# Substitutions in a minibinder against a DUF2513 protein

A glycine, having no side chain, leaves a hollow among the hydrophobic helix residues of the target, a DUF2513 domain-containing protein from Erysipelothrix. A polar stretch near the C-terminus completes the site.

Target: MTLNIDCIRDVLMTYITKKTDASKIITQADLNLEMYSEQDVTDSLRHIHNEHIGTVEFSDSYDYNPKQTYIIGITDHGLSFVDAVKDPTLFEEFKNIIAAKYPIYDLSIFVYGYHAYLATKYGRTTDDRNTVQ

Starting minibinder: MSIKELIKAKYKPSGPYGKELLELADKIEAGVDKQSNAAKLIVMADFFDEDDPAFFKNLKKAIKKALQ

Here is the predicted structure of the unmutated complex.
Amino acid sequence: MTLNIDCIRDVLMTYITKKTDASKIITQADLNLEMYSEQDVTDSLRHIHNEHIGTVEFSDSYDYNPKQTYIIGITDHGLSFVDAVKDPTLFEEFKNIIAAKYPIYDLSIFVYGYHAYLATKYGRTTDDRNTVQ
Amino acid sequence: MSIKELIKAKYKPSGPYGKELLELADKIEAGVDKQSNAAKLIVMADFFDEDDPAFFKNLKKAIKKALQ
């Protein structure tokens, strides 16, 4: 299972754009992410599901069918990450920083690192520290 | 010092980041997905405390001991 962090961002951003109301059902096929292979999109949805960013019901057919893979929604944990990846400049900046520190990373390292990076950038870790410092 | 003791000495336990770090520490010390949760904790500390190498060094020691 490959990690394509750009594809993960595009999956999340596309889902939000296409999910115009709560009753609308969005499948993997509905994402129409033609710049990525079907396998990249499938792997990205598997990463999103496994890291609890979103809830996905995957096709269980003998031949995988992206029309039968349903994106149920984004979790509260996932909403924080989606908000973080909306700014393409910060996203590209962090991609370079994390790859320099962790040349091989998984999605959990990216998510937790990005959360901490943004907190530091906006000075919030100073407010969260004990006063002994 | 344990992972939790190091985090409590550095961060307010009721703060949003202190709570998250302590939750990860609890999972590591309880043996729940130790390797994965340790990696998460290390990466967060790496970005939170880049100007406190002693804290980071001690945290990595405590994590290494907990993973044994």

All structures and binding effects here are computed, not measured, and may be mistaken. Each variant makes substitutions in the template, the best binder so far, which stays in place until outperformed.

## Phe48 to Trp

Binder Phe48, in helix 3, rests against target Ala116 and Thr125. What does a larger ring do?

Predicted affinity is essentially unchanged, and the template keeps Phe48. Tryptophan meets the same side chains, so its extra bulk apparently adds little.

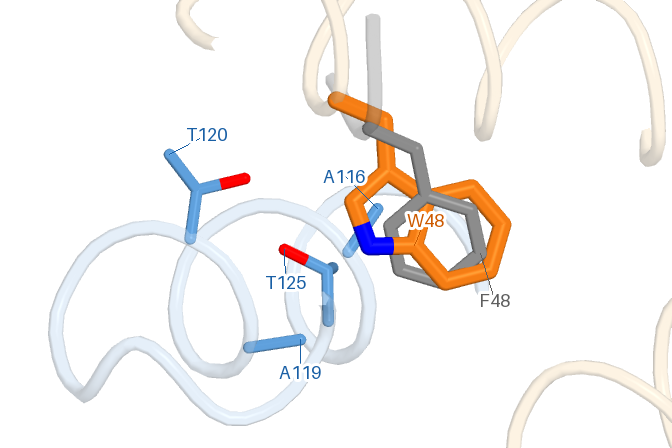
Phe48 to Trp, with the old side chain gray, the new one orange, and target Ala116 and Thr125 blue. Here and below, any dashes link polar atoms that lie close in one sampled model; the description keeps to bonds found in a majority of the models.

## Tyr11 to Phe and Phe47 to Trp

The binder's loop residue Tyr11 touches target Arg129, while Phe47 in helix 3 nestles among target Phe94, Ile97, Ile98, Gly113 and Tyr117. How does exchanging both aromatics fare?

The variant is far less likely to bind, by the model, and has no reliable placement. Tryptophan may overfill the pocket, though the lost hydroxyl could also matter.

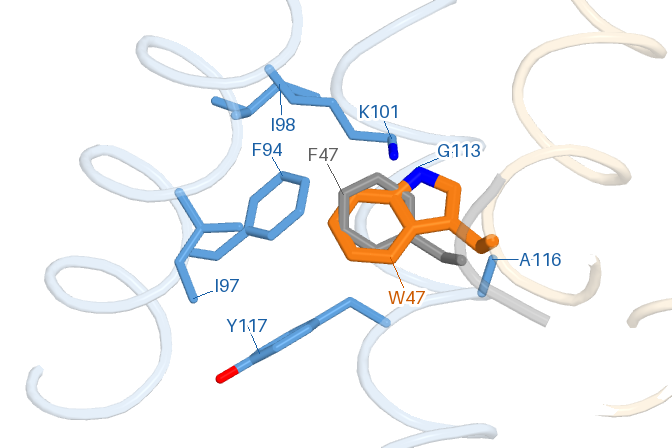
Phe47 to Trp among target Phe94, Ile98 and Tyr117.

## Lys40 to Tyr and Val43 to Trp

In binder helix 3, Lys40 contacts target Ser108 and Tyr112, and Val43 contacts target Tyr102, Ile109, Tyr112 and Gly113. What if both become aromatic?

The pair is computed to be strongly unfavorable. No dependable complex emerges, perhaps because tryptophan cannot fit the space around valine.

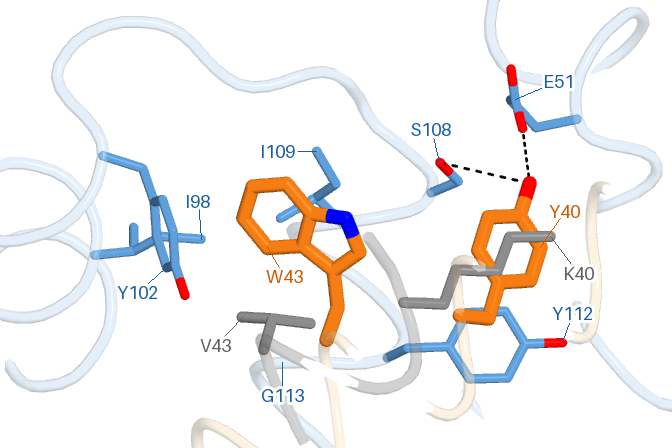
Lys40 to Tyr and Val43 to Trp near target Tyr102, Ile109 and Tyr112.

## Phe48 to Tyr

Binder Phe48 lies on target Ala116 and Thr125. What follows from adding a hydroxyl?

This is expected to enhance affinity greatly, and Tyr48 enters the template. The ring now meets target Ala116 and Thr120, and binder Pro16 reaches target Asp128. A polar tip may suit this threonine-lined edge, but no new hydrogen bond explains so large a gain.

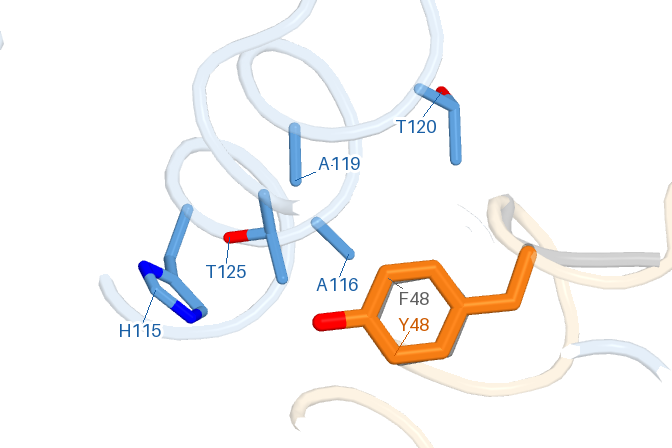
Phe48 to Tyr beside target Ala116, Thr120 and Thr125.

## Glu20 to His and Lys40 to Trp

Glu20, in binder helix 2, hydrogen-bonds to target His115, and Lys40 leans on target Tyr112. What happens when rings replace both?

The variant underperforms badly in silico, with no trustworthy binding geometry. Losing the His115 bond or crowding Tyr112 could be responsible.

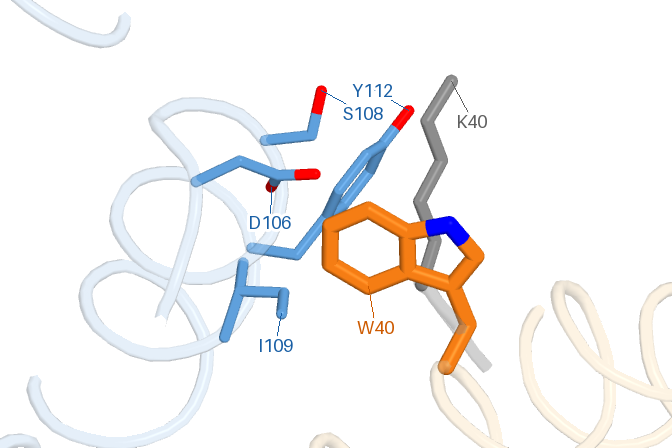
Lys40 to Trp near target Ser108, Ile109 and Tyr112.

## Tyr17 to Asn and Tyr48 to Val

Tyr17, in binder helix 2, touches target Ala119, Thr125 and Asp128, while Tyr48 covers target Ala116 and Thr120. How do smaller residues compare?

A much weaker binder is expected, and its position is uncertain. Removing both rings plausibly leaves too little of this surface covered.

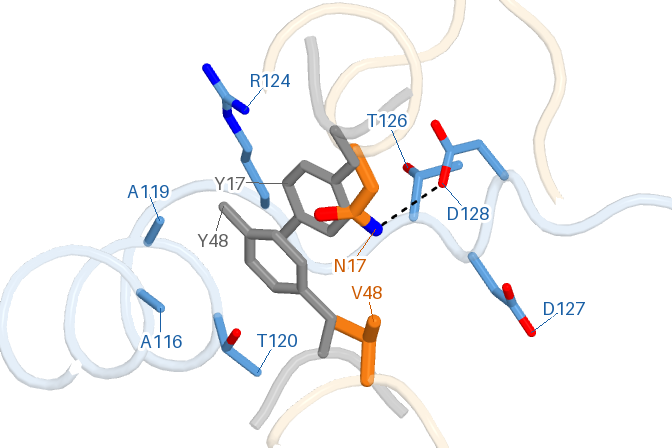
Tyr17 to Asn and Tyr48 to Val by target Ala116, Ala119 and Asp128.

## Gly15 to Gln and Glu20 to Asp

Gly15, in the binder's loop, grazes target Asp128, and Glu20 bonds to target His115. What comes of lengthening one and shortening the other?

Together they are expected to reduce affinity sharply. The binder shifts, Gln15 finds no stable partner, and Asp20 only brushes target His77 and Tyr112. Lost hydrogen bonds to target His115 and Asn130 probably contribute.

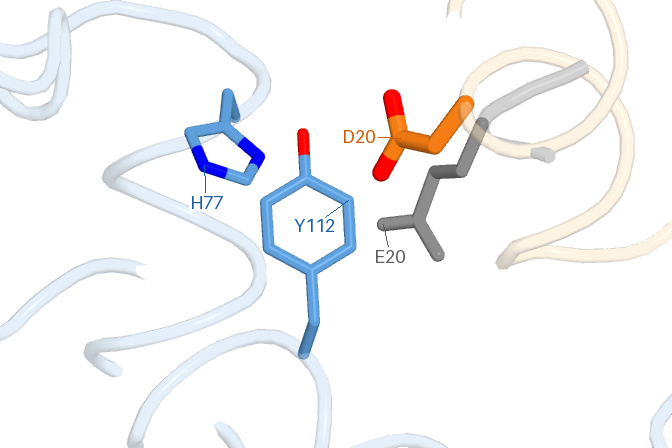
Glu20 to Asp near target His77 and Tyr112, with the old binder overlaid on the new pose.

## Gly15 to Ser

Binder Gly15 only skims target Asp128. How does serine do here?

It is computed to be unfavorable. Ser15 settles against Asp128, but binder Pro16 and Gly18 lose their contacts with that residue, apparently a poor trade in this template.

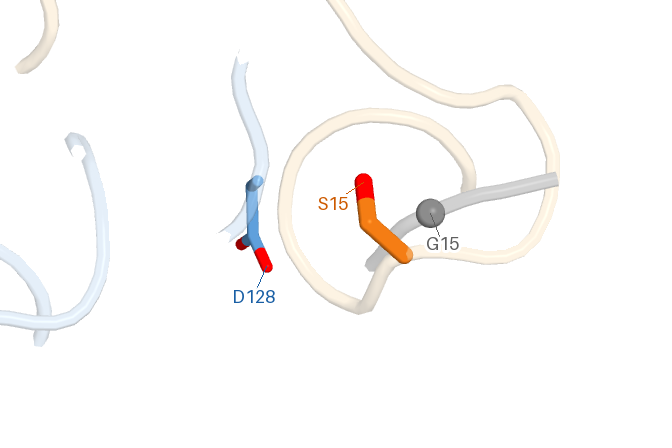
Gly15 to Ser beside target Asp128.

## Met44 to Trp and Phe47 to Tyr

Met44, in binder helix 3, lies against target Tyr112 and Ala116, and Phe47 fills the hydrophobic pocket. What if both grow?

By the model, binding becomes far less likely, and no arrangement is convincing. Burying a hydroxyl may be costly, as may replacing flexible methionine with a rigid ring.

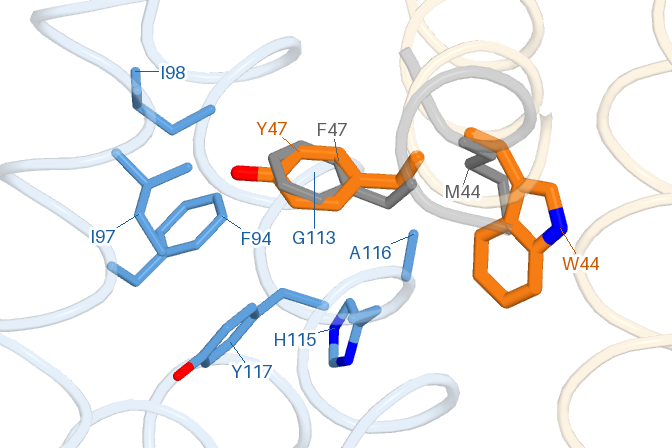
Met44 to Trp and Phe47 to Tyr among target Phe94, Ile98 and Ala116.

## Lys10 to Tyr and Tyr17 to Thr

Lys10, in binder helix 1, pairs backbones with target Asn130. Binder Tyr17 bonds to the backbone of target Ala119 and touches Thr125 and Asp128. What do these substitutions do together?

The variant outperforms the template in silico and replaces it. Tyr10 hydrogen-bonds to target Arg129, and Thr17 adds a side-chain bond to target Asp128. Either might offset the lost salt bridge between binder Asp46 and target Lys101.

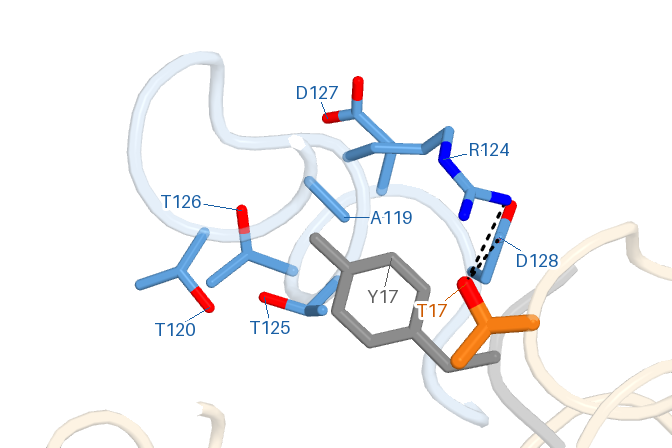
Tyr17 to Thr near target Ala119, Thr125 and Asp128.

## Tyr10 to Lys and Gly15 to Ser

Binder Tyr10 contacts target Arg129 and Gln133, while Gly15 hardly reaches target Asp128. How does restoring lysine alongside a serine turn out?

A stronger binder is expected, and both substitutions join the template. Ser15 rests on Asp128. Although Lys10 brings like charge near Arg129, binder Asp46 and Asp49 form salt bridges with target Lys101 and Arg129, respectively, which may explain the gain.

This design differs from the earlier Gly15 to Ser variant only at position 17, so with Ser15 present, the predictions prefer threonine there to tyrosine.

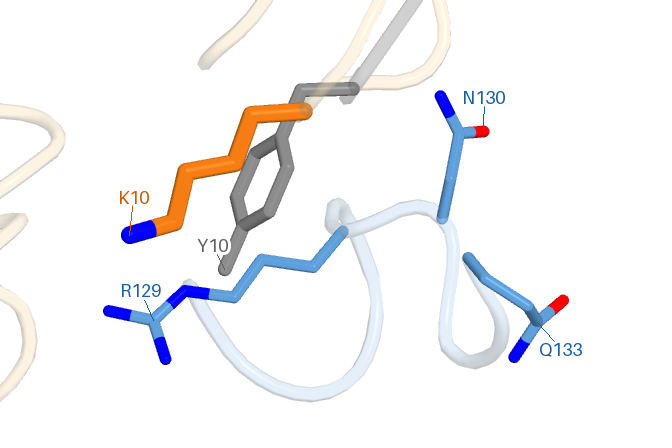
Tyr10 to Lys beside target Arg129, Asn130 and Gln133.

## Thr17 to Ile and Glu20 to Asp

Binder Thr17 hydrogen-bonds to target Asp128, and Glu20 to target His115. What results from a nonpolar residue and a shorter acid?

The combination is computed to be highly unfavorable. Ile17 touches target Thr125 and Asp128 without hydrogen bonding, and Asp20 scarcely reaches His115. Either lost polar link could account for the drop.

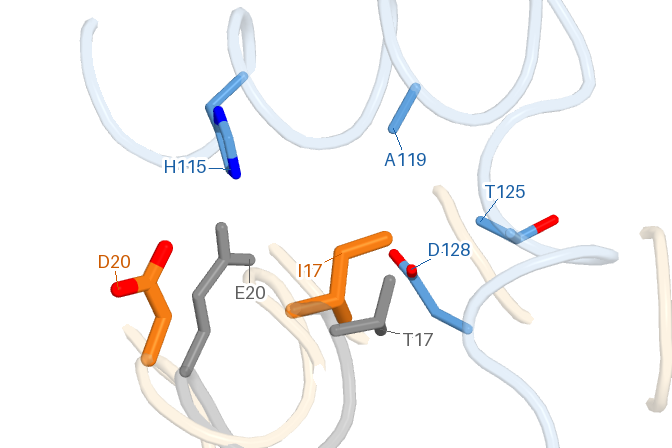
Thr17 to Ile and Glu20 to Asp near target His115 and Asp128.

## Lys12 to Arg

The binder's loop residue Lys12 bonds to the backbone of target Asp127 and Asp128. Does the choice of basic side chain matter?

The variant is about as likely to bind, by the model, so Lys12 stays. Arginine keeps those bonds and adds others to target Arg129 and Asn130, without evident benefit.

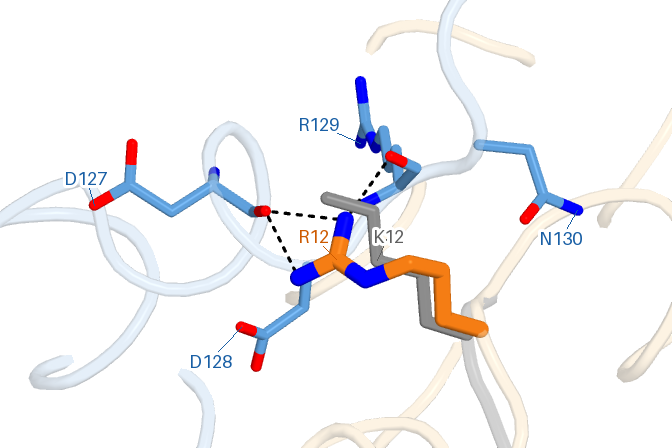
Lys12 to Arg along target Asp127, Asp128, Arg129 and Asn130.

## Phe47 to Ala and Tyr48 to Phe

Binder Phe47 occupies the pocket over target Gly113, and Tyr48 now touches target Ala116, Ala119 and Thr125. What does trimming both do?

It is expected to reduce affinity severely, and no credible complex is found. Alanine probably leaves the pocket empty, and phenylalanine has already ranked below tyrosine at 48.

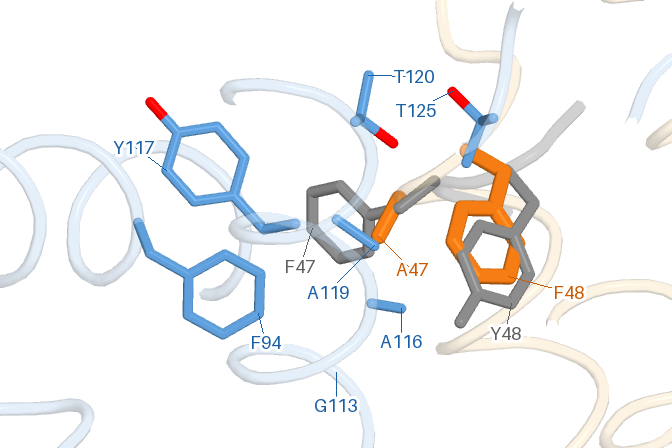
Phe47 to Ala and Tyr48 to Phe by target Phe94, Ala116 and Thr125.

## Lys10 to Gln and Lys40 to Ser

Binder Lys10 lies against target Arg129, and Lys40 against target Tyr112. How do neutral replacements perform?

They underperform by a wide margin in silico. Ser40 gains a hydrogen bond to target Ser108, but Gln10 leaves Arg129. Binder Val43 also loses some packing and Asp46 its salt bridge, suggesting that helix 3 sits less snugly.

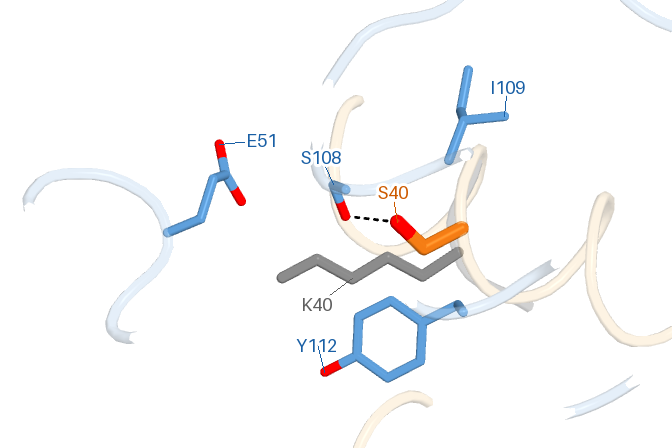
Lys40 to Ser near target Ser108 and Tyr112.

## Tyr11 to Phe and Phe47 to Ala

Binder Tyr11 touches target Asp128 and Arg129, while Phe47 reaches target Phe94 and its neighbors. What if one loses its hydroxyl and the other its ring?

This is expected to be a far weaker binder, with no reliable docking. A vacant pocket is the likely cause, although neither substitution is tested alone.

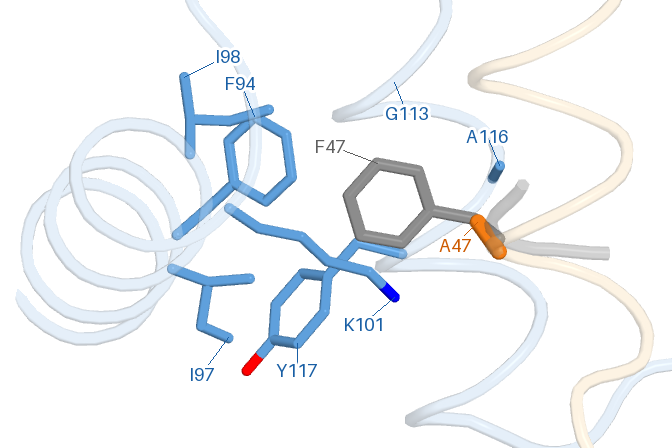
Phe47 to Ala among target Phe94, Ile97, Ile98 and Tyr117.

## Thr17 to Tyr and Pro53 to Lys

Binder Thr17 bonds to target Asp128, whereas Pro53, in helix 4, has no lasting target contact. What is the effect of replacing both?

The change is computed to be very unfavorable. Tyr17 touches Asp128 without hydrogen bonding, and binder Glu20 loses target His115, both plausible costs. Lys53 finds no steady partner, but removing proline might alter its helix.

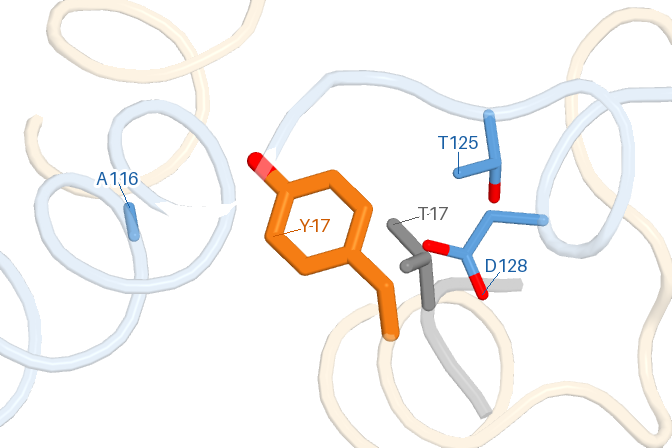
Thr17 to Tyr near target Ala116, Thr125 and Asp128.

## What this target wants

The best design combines Gly15 to Ser, Tyr17 to Thr and Phe48 to Tyr. It has a confidently modelled interface and far outperforms the start in silico.

Its sequence: MSIKELIKAKYKPSSPTGKELLELADKIEAGVDKQSNAAKLIVMADFYDEDDPAFFKNLKKAIKKALQ

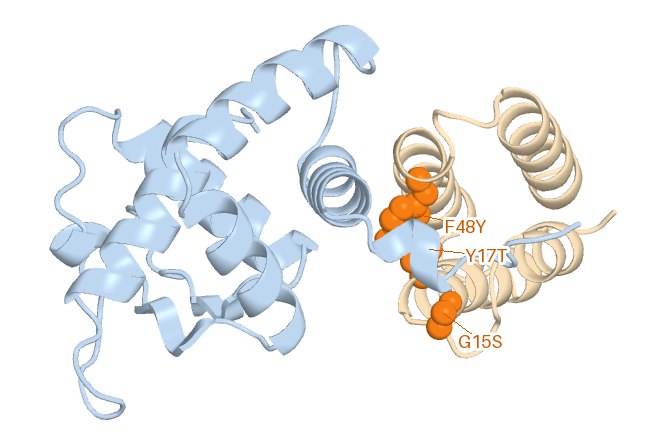
The final complex, with the target pale blue, the binder pale orange and side chains that differ from the start as orange spheres.

The predictions favor a closely fitted hydrophobic face on binder helix 3: compact Val43, flexible Met44, Phe47 in the pocket over target Gly113, and Tyr48 at its edge. Tyrosine at 48 gives the clearest gain from a single substitution. Around this face, binder Asp46 pairs with target Lys101, binder Asp49 and Asp51 pair with target Arg129, and binder Lys40 lies on target Tyr112.

Along the target's polar stretch, they favor backbone hydrogen bonds from binder residues 8 to 10 and 12, with lysine or arginine at 12 and threonine at 17 bonding to target Asp128. Glutamate at 20 has the length to reach target His115. Serine at 15 appears to depend on its surroundings.

The predictions disfavor resizing Phe47, placing large rings at 40, 43 or 44, and shortening Glu20. These warnings all come from paired substitutions, so each residue's share remains uncertain.